Biochemist: The target is an 8-oxo-dGTP diphosphatase from Bacillota, an enzyme that breaks down an oxidized DNA precursor.

Its sequence is: MQGYNCIIVYNEKNSRLLFCKRSKAPYLGLYNLVGGKIEQKEDGFEAAYRELEEETGINRTQIILNHMMDFTYYNQNCYVEVYVGYLKENVVLREEAHPLVWMGLGEDFFDRNRFAGEGNIGHMLEQVKCYGVGITKTL

The starting antibody Fv is: VH: QVELVQSGAEVKKPGESLKISCKGSGYTSTLEPVGWVRQAPGKGLEWMGIIYTSNSETRYSPSFQGQVTISADKSISTAYLQWSSLKASDTAMYYCATWFSFFPDKEYWGQGTLVTVSS VL: DIALTQPASVSGSPGQSITISCTGTSSDVDDYNDFSWYQQHPGKAPKLMIYDDSKRASGVSNRFSGSKSGNTASLTISGLQAEDEADYYCSSYVESLESDVFGGGTKLTVL

Predicted starting complex, target first:
Amino acid sequence: MQGYNCIIVYNEKNSRLLFCKRSKAPYLGLYNLVGGKIEQKEDGFEAAYRELEEETGINRTQIILNHMMDFTYYNQNCYVEVYVGYLKENVVLREEAHPLVWMGLGEDFFDRNRFAGEGNIGHMLEQVKCYGVGITKTL
Amino acid sequence: QVELVQSGAEVKKPGESLKISCKGSGYTSTLEPVGWVRQAPGKGLEWMGIIYTSNSETRYSPSFQGQVTISADKSISTAYLQWSSLKASDTAMYYCATWFSFFPDKEYWGQGTLVTVSS
Amino acid sequence: DIALTQPASVSGSPGQSITISCTGTSSDVDDYNDFSWYQQHPGKAPKLMIYDDSKRASGVSNRFSGSKSGNTASLTISGLQAEDEADYYCSSYVESLESDVFGGGTKLTVL
């Protein structure tokens, strides 16, 4: 079963969330979280830090990632590890394949016309709000 | 398991209409994008367009805007590609594809529908 | 015409490495985004090999690698095997067209 990660990144002020805009089909301009595949025999935390750095330039000296939850997608034969982190300081992003966007916390993250993942980004963010205990922050 | 099954091969004459189908199974989401790709005999792949079946939002490649109609019936998990008046140049293999929109490498293709348009 | 240009054919021997190029014809290098590579065997649907310029799709051998420089994407296949003989297509989103585009395809022959 192929593992993937999704990485929730708050800015240093905890006021905005990091997304990438994907234009190529199937996204048609939908926003998604940073993330990708967990390689064979790769540690889940190492995969999350690697994907974050590859896609955004954010390295492990700038953020502490916390493993928050897992989802299993039985019809697609895959699972997703969800990580959350808070930037220690303002950073200059380095885009790889997709534009990066800081979005306000007041967006409707369940809106399937704007966000990838069929509403699951909204569910992940609700869980962050409910289970903030144990999350290691920079501030 | 996600699976796409396309309608059978078609032999048509110029000027006739045609509607071919792509039926999905294993879908658990109301947002089920279906893309269409043309491949003329001995030629390369051509992107035609995509529909989100949950809201019927459709985007066409510029080359196919106004040339075909992409539609869907969510109640039977089926997308359609339709011509009002076929031309001989429409002779091609037509593939449908779908994605798990959260991860772009989860891509599923139908087996193709061969459309032959000749007098 | 805005397109993606590929060589018509390439060939190699078992065990060798080969590279297939894919070059955008637009003079605006920022016009091309999100390069992907597809493999197609005769009579079969295309299979996604590389997406997001350089990421391997699930189940794809690490013998396949992708890269991008400017408006040129490259697919490299190392350790060629007989089953690699197929047609290969690049694809990109083109901002000025607001659409995906496929390249013309490259036939790989393994000798």
């Amino acid at each position: 079963m192929q593992g993937y990660n999704c990485i929730i990144v708050y800015n240093e002020k905890n006021s905005r969330l990091l997304f990438c805009k994907r234009s190529k089909a199937p996204y048609l301009g939908l926003y998604n979280l940073v993330g990708g595949k967990i390689e064979q025999k790769e540690d889940g935390f190492e995969a999350a830090y690697r994907e974050l750095e590859e896609e955004t330039g954010i390295n492990r000296t700038q953020i502490i990632l916390n493993h928050m939850m897992d989802f299993t997608y039985y019809n697609q034969n895959c699972y997703v590890e969800v990580y959350v982190g808070y930037l220690k300081e303002n950073v200059v992003l380095r885009e790889e394949a997709h534009p990066l966007v800081w979005m306000g916390l007041g967006e409707d993250f369940f809106d399937r016309n704007r966000f990838a993942g069929e509403g699951n980004i909204g569910h992940m963010l609700e869980q962050v709000k409910c289970y903030g205990v144990g999350i290691t922050k920079t501030l | 398991q996600v699976e796409l099954v396309q309608s059978g091969a078609e032999v048509k004459k110029p000027g006739e209409s045609l509607k071919i189908s792509c039926k999905g199974s294993g879908y658990t989401s109301t947002l089920e994008p279906v893309g269409w790709v043309r491949q003329a005999p001995g030629k390369g792949l051509e992107w035609m367009g995509i529909i989100y079946t949950s809201n019927s939002e459709t985007r066409y490649s510029p080359s196919f805007q106004g040339q075909v109609t992409i539609s869907a019936d969510k109640s039977i998990s089926t997308a359609y590609l339709q011509w009002s008046s076929l031309k001989a140049s429409d002779t091609a293999m037509y593939y449908c594809a779908t994605w798990f929109s959260f991860f772009p490498d989860k891509e599923y293709w139908g087996q193709g529908t061969l459309v032959t348009v000749s007098s | 015409d805005i397109a993606l240009t590929q060589p018509a054919s390439v060939s190699g021997s078992p065990g060798q490495s080969i590279t297939i190029s894919c070059t955008g014809t637009s003079s605006d290098v920022d016009d091309y985004n999100d390069f992907s590579w597809y493999q197609q065997h005769p009579g079969k649907a295309p299979k996604l090999m590389i997406y997001d310029d350089s990421k391997r799709a699930s189940g794809v051998s690490n013998r396949f690698s992708g890269s991008k420089s400017g408006n040129t994407a490259s697919l490299t296949i190392s350790g060629l095997q007989a089953e690699d003989e197929a047609d290969y297509y690049c694809s990109s989103y083109v901002e000025s067209l607001e659409s995906d585009v496929f390249g013309g395809g490259t036939k790989l022959t393994v000798l």

Where does the antibody sit?

Structural biologist: In the model, its heavy-chain CDR3 reaches into a pocket lined by the target's Tyr4, Cys6, Tyr73, Val80 and Met124. Both chains surround the neighboring target loop, Arg22 to Leu28. These structures are computed, so every effect on binding is a prediction, not a measurement.

Numbering is sequential along each chain. Antibody residues carry HC or LC for heavy or light chain, and unprefixed residues are the target's. Each round starts from the baseline, the best design so far.

Biochemist: Round 1 combines HC S101G, HC P104I and LC D100F. What happens?

Structural biologist: Predicted affinity is lower. HC Gly101 keeps the backbone hydrogen bond to Tyr27 but lacks serine's bond to Glu118. HC Ile104 lies against Pro26, whereas proline meets Arg22 and Tyr27. LC Phe100 still touches Lys24 but gives up aspartate's salt bridge to it. These polar losses plausibly contribute.

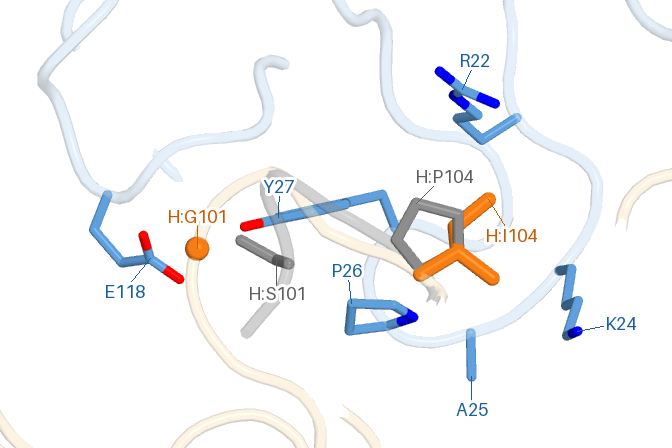
HC S101G and P104I near target Pro26, Tyr27 and Glu118, with the old binder overlaid on the new pose, old side chains gray, new ones orange and target residues blue. In every panel, a dashed line is a polar contact in that particular model; a bond that most other predictions lack is treated as absent in the text.

Biochemist: What about HC T28Y, HC S101F and LC D52I in round 2?

Structural biologist: That design scores far below the baseline and has no reliable pose. In the starting complex, HC Thr28 only grazes Asn75, but HC Ser101 bonds to Glu118, and LC Asp52 pairs with Arg22 and bonds to His98. Hydrophobic side chains cannot supply those polar interactions.

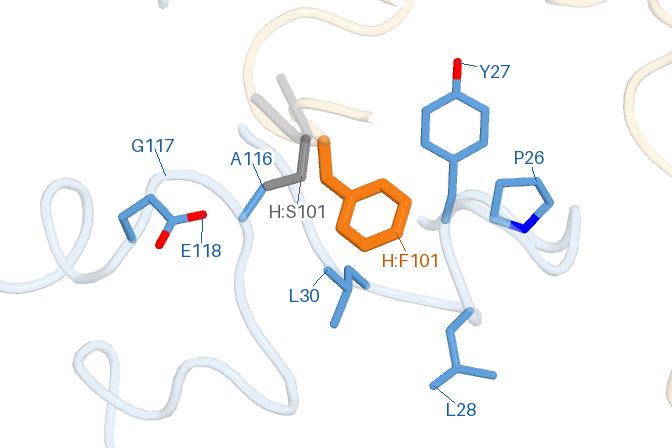
HC S101F with target Tyr27, Gly117 and Glu118.

Biochemist: Round 3 tries LC D34N, LC S58Q and LC D100W.

Structural biologist: It is predicted to bind much more weakly. In the baseline, LC Asp34 rests against Lys24 and His98, LC Ser58 bonds to Tyr4, and LC Asp100 pairs with Lys24. Removing negative charge around that lysine may be costly, though the new contacts are uncertain.

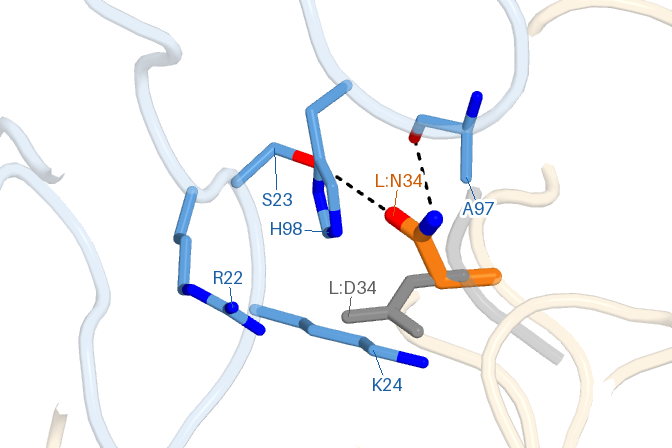
LC D34N beside target Ser23, Lys24 and His98.

Biochemist: And round 4, with HC T28Y, LC D52G and LC Y93F?

Structural biologist: Predicted affinity is far lower, and the antibody cannot be placed with confidence. Phenylalanine could in principle preserve the packing of LC Tyr93 against Ser23 and Lys24, but glycine cannot replace LC Asp52's salt bridge. That loss is a suspect, although HC T28Y also recurs from round 2.

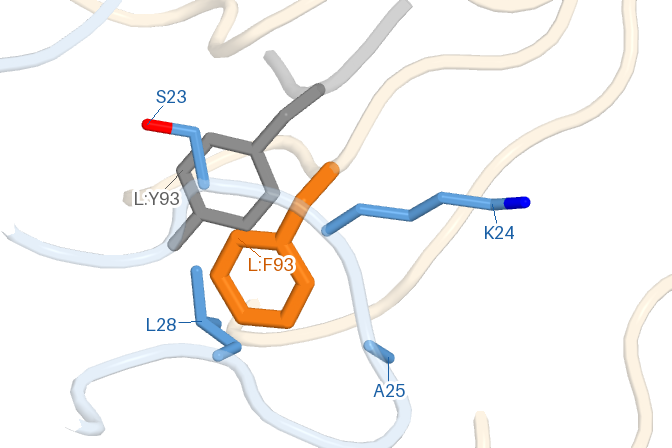
LC Y93F near target Ser23, Lys24 and Leu28.

Biochemist: Round 5 brings HC P33A, HC F102L and HC F103L.

Structural biologist: Together they are expected to enhance affinity greatly, and all three enter the baseline. HC Leu102 retains contact with Cys6, Gly117, Ile121 and Met124, keeps its backbone bond to Asn32, and reaches Phe71. HC Leu103 holds Tyr4 and Val80 but leaves Cys6, while HC Ala33 largely withdraws from Pro26.

Nearby, HC Ser101 gains a backbone bond to Asn32. Leucine is hydrophobic but less bulky than phenylalanine, so the loop may settle better, even though HC Glu32 now approaches the similarly charged Glu118. No single mutation can take the credit.

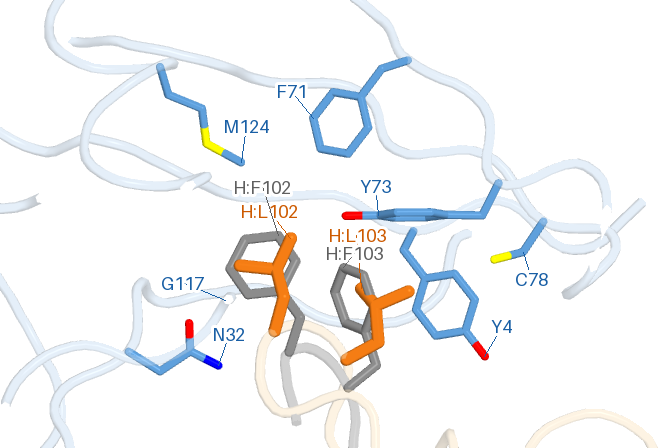
HC F102L and F103L among target Tyr4, Asn32, Phe71 and Met124.

Biochemist: How do HC S54T, HC L103F and HC K106L fare in round 6?

Structural biologist: Predicted affinity is essentially unchanged, so the baseline stays. HC Thr54 preserves the hydrogen bond to Asn113 and adds contact with Arg112, while HC Phe103 regains Cys6. HC Leu106 lies against Tyr4 and Cys78 but lacks lysine's bond to the Gln76 backbone. Gains and losses may cancel.

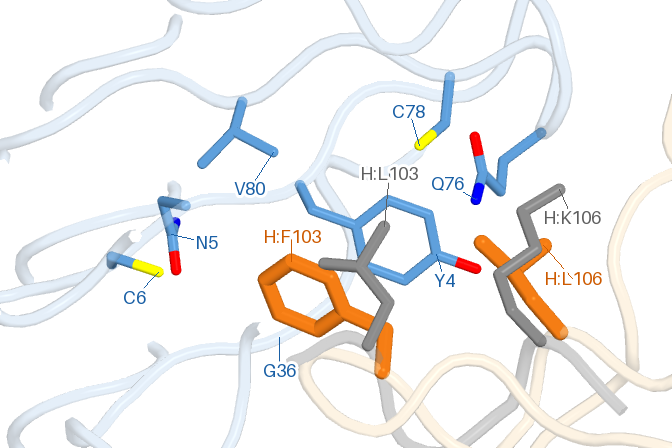
HC L103F and K106L with target Tyr4, Cys6, Gln76 and Cys78.

Biochemist: Round 7 has HC P104D, LC S58Y and LC S91T.

Structural biologist: It scores far below the baseline, despite a new salt bridge from HC Asp104 to Arg22. LC Tyr58 makes fuller contact with Gln2, but LC Thr91 loses serine's hydrogen bond to Lys24. That loss, or removing proline's restraint on the loop, could outweigh the added charge pair.

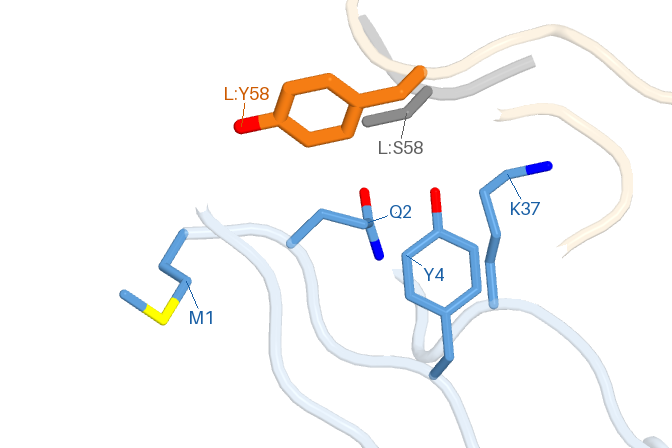
LC S58Y near target Gln2, Tyr4 and Lys37.

Biochemist: What do HC T28D, HC E32Y and HC P104G do in round 8?

Structural biologist: They are expected to reduce affinity sharply, and no dependable pose emerges. HC Thr28 has no stable contact to lose, and replacing HC Glu32 should relieve repulsion with Glu118. Glycine may loosen the loop where HC Pro104 meets Arg22, but that is conjecture.

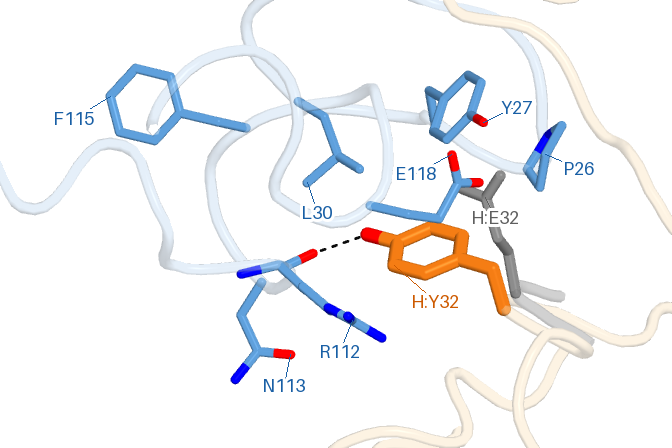
HC E32Y with target Tyr27, Asn113 and Glu118.

Biochemist: Round 9 is HC S54V, HC D105T and LC A57G.

Structural biologist: Predicted affinity is much lower, with the pose unresolved. In the baseline, HC Ser54 bonds to Asn113, HC Asp105 bonds to Tyr4, and LC Ala57 just brushes Lys37. Valine has no hydroxyl, and threonine may not reproduce aspartate's bond.

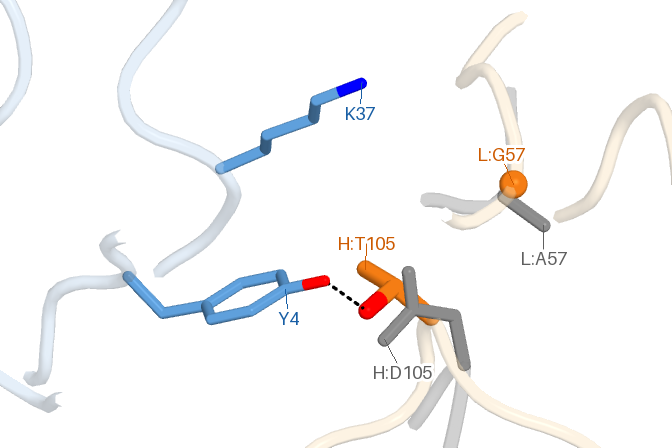
HC D105T and LC A57G beside target Tyr4 and Lys37.

Biochemist: And HC L103V, LC S58T and LC E95A in round 10?

Structural biologist: This design is predicted to bind more tightly and becomes the baseline. HC Val103 leaves Val80, stays against Tyr4 and gains a backbone bond to Tyr27. LC Thr58 contacts Gln2 and hydrogen-bonds to Tyr4, both of which serine only skims. LC Ala95 gives up a marginal contact with Ser23. HC Pro104 also meets Tyr4 now, so a better fit around that tyrosine may explain the joint gain.

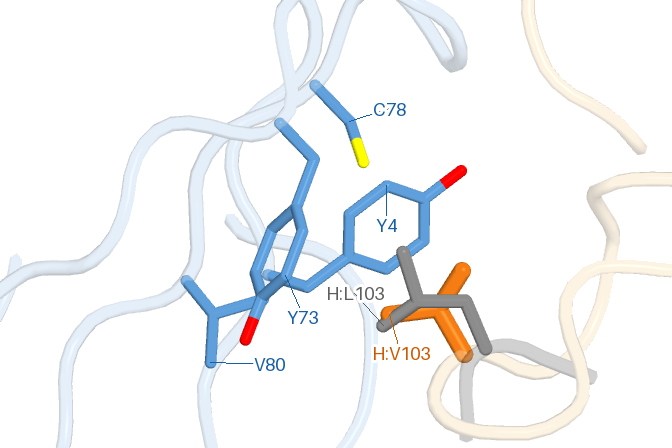
HC L103V among target Tyr4, Tyr73, Cys78 and Val80.

Biochemist: Round 11 combines HC G26Q, HC L102F and LC S91W.

Structural biologist: The combination is expected to reduce affinity substantially. HC Gln26 loses glycine's backbone bond to Asn75. HC Phe102 adds packing against Val80 and Ile121 but loses the backbone bond to Asn32. LC Trp91 leans on Lys24 without serine's hydrogen bond. Extra bulk seems a poor exchange for those bonds.

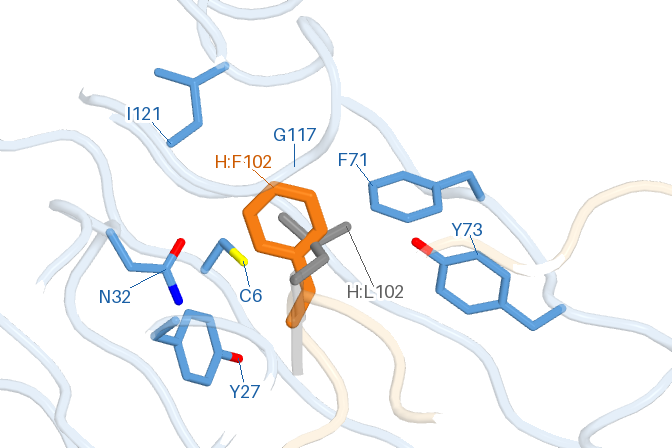
HC L102F with target Cys6, Asn32, Gly117 and Ile121.

Biochemist: What comes of HC Y52K, HC V103F and LC D100W in round 12?

Structural biologist: The design is predicted to bind far more weakly. HC Lys52 loses tyrosine's packing and hydrogen bond at Pro26 and scarcely reaches Leu28. HC Phe103 spreads across the pocket but drops the Tyr27 bond. LC Trp100 covers Lys24, Ala25 and Leu28 and bonds to the Ser23 backbone, yet forfeits the salt bridge. Broader contact apparently fails to compensate.

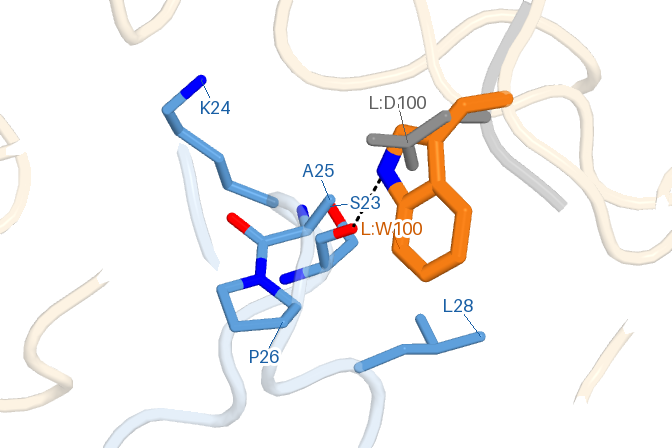
LC D100W beside target Ser23, Lys24, Ala25 and Leu28.

Biochemist: Round 13 tries HC I50L, HC F100L and LC Y51M.

Structural biologist: It scores far below the baseline. HC Leu50 still meets Pro26, HC Leu100 keeps Tyr73 and Gln76 but loses Cys78, and LC Met51 contacts Lys24 instead of grazing Lys37. HC Ser101 also loses its hold on Tyr27. These modest shifts do not clearly explain so large a drop.

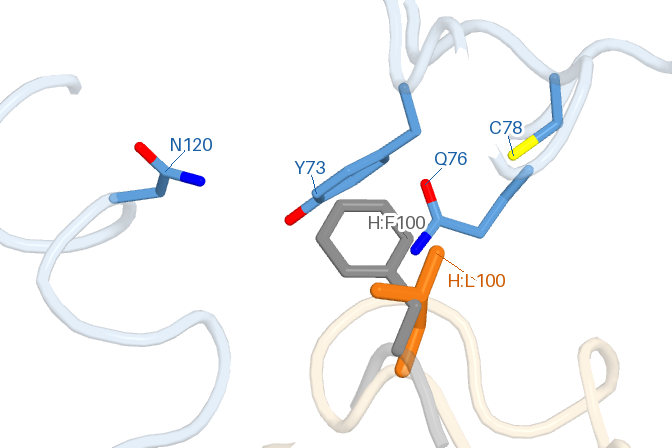
HC F100L near target Tyr73, Gln76 and Cys78.

Biochemist: How about round 14, with HC V103F, LC D31L and LC T58S?

Structural biologist: Predicted affinity is much lower. HC Phe103 gains Cys6, Cys78 and Val80 but loses the backbone bond to Tyr27, and LC Ser58 lacks threonine's bond to Tyr4. Neither residue at LC position 31 makes steady contact. This fits the reading of round 10, though an indirect effect of LC D31L remains possible.

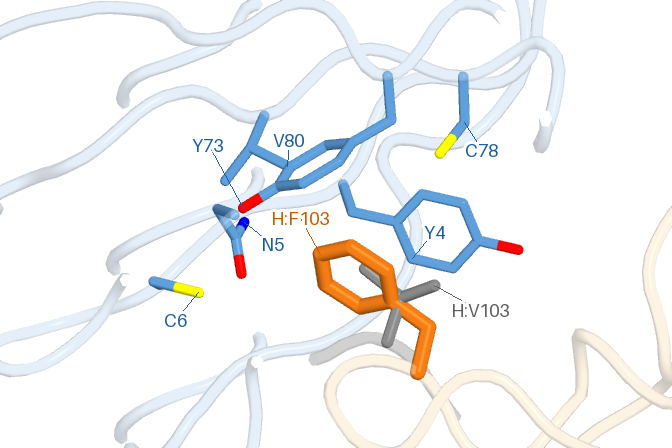
HC V103F among target Tyr4, Cys6, Cys78 and Val80.

Biochemist: Round 15 brings HC N55L, HC F100Y and LC D52E.

Structural biologist: They are expected to reduce affinity markedly. HC Leu55 replaces a hydrogen bond to Asn113 with packing. HC Tyr100 bonds to Gln76 but leaves Tyr73 and Cys78. The longer LC Glu52 keeps the Arg22 salt bridge, loses His98 and approaches the negatively charged Glu55. HC Leu102 also loses its Asn32 bond, suggesting a less well seated loop.

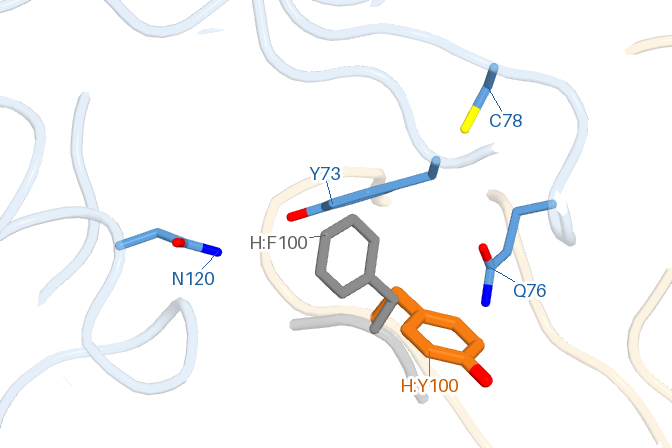
HC F100Y with target Tyr73, Gln76 and Cys78.

Biochemist: And HC V103F, HC P104G and HC K106L in round 16?

Structural biologist: That variant scores far below the baseline, with no trustworthy placement. All the replaced residues lie against Tyr4, and HC Lys106 also bonds to the Gln76 backbone. Changing bulk, flexibility and charge together may disrupt that arrangement.

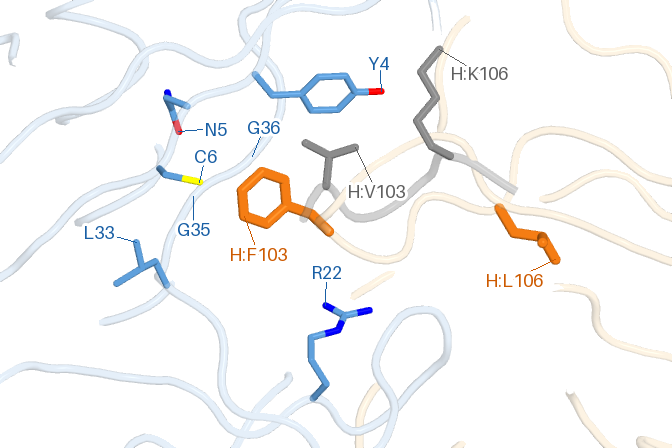
HC V103F and K106L near target Tyr4, Cys6 and Arg22.

Biochemist: Round 17 has HC S54Q, HC L102V and LC S36N.

Structural biologist: It is predicted to bind much more weakly, and its pose is uncertain. In the baseline, HC Ser54 hardly meets Arg112, LC Ser36 sits against Lys24, and HC Leu102 reaches Cys6, Tyr73 and Met124. Valine may be too short for that pocket, or asparagine may crowd Lys24.

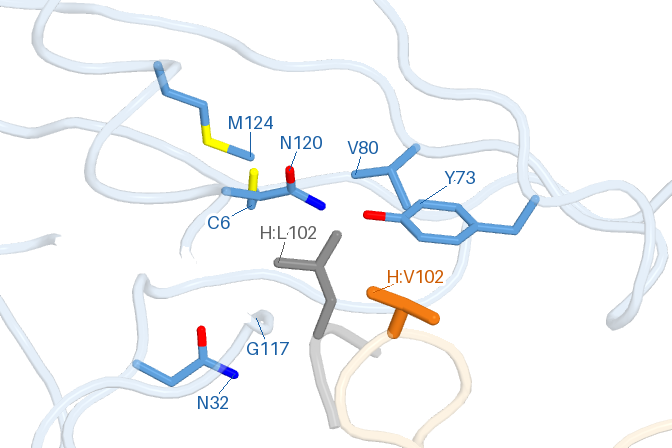
HC L102V among target Cys6, Asn32, Tyr73 and Met124.

Biochemist: Which design is best overall?

Structural biologist: The one from round 10, carrying HC P33A, HC F102L, HC F103V, LC S58T and LC E95A relative to the start. Its predicted affinity is far higher than the starting antibody's, and its interface is modeled with confidence.

Its sequence is: VH: QVELVQSGAEVKKPGESLKISCKGSGYTSTLEAVGWVRQAPGKGLEWMGIIYTSNSETRYSPSFQGQVTISADKSISTAYLQWSSLKASDTAMYYCATWFSLVPDKEYWGQGTLVTVSS VL: DIALTQPASVSGSPGQSITISCTGTSSDVDDYNDFSWYQQHPGKAPKLMIYDDSKRATGVSNRFSGSKSGNTASLTISGLQAEDEADYYCSSYVASLESDVFGGGTKLTVL

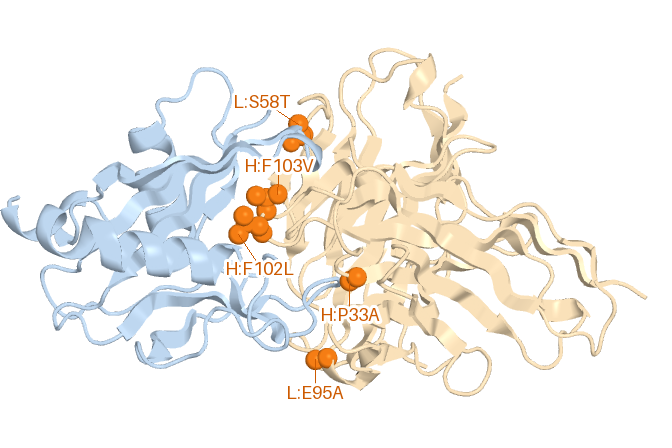
The whole final complex, with the target pale blue, the binder pale orange and side chains that differ from the start as orange spheres.

Biochemist: So what does this target want from a binder?

Structural biologist: In the pocket, the predictions favor moderately sized hydrophobic side chains at HC Leu102 and HC Val103, with backbone bonds to Asn32 and Tyr27. Around them, they favor aromatic HC Phe100 against Tyr73, a small polar HC Ser101, and rigid HC Pro104. HC Asp105 and LC Thr58 offer hydrogen bonds to Tyr4.

Along the target loop, they favor aromatic HC Tyr52 against Pro26, carboxylates at LC Asp52 and LC Asp100 for Arg22 and Lys24, and a small hydroxyl side chain at LC Ser91.

They argue against removing those charges, replacing HC Pro104, or trading hydrogen bonds for bulk. Because every round changes several residues, these preferences are inferences. Phenylalanine at HC position 103, for instance, is tolerated in round 6, yet every design that puts it in place of valine scores far below the baseline.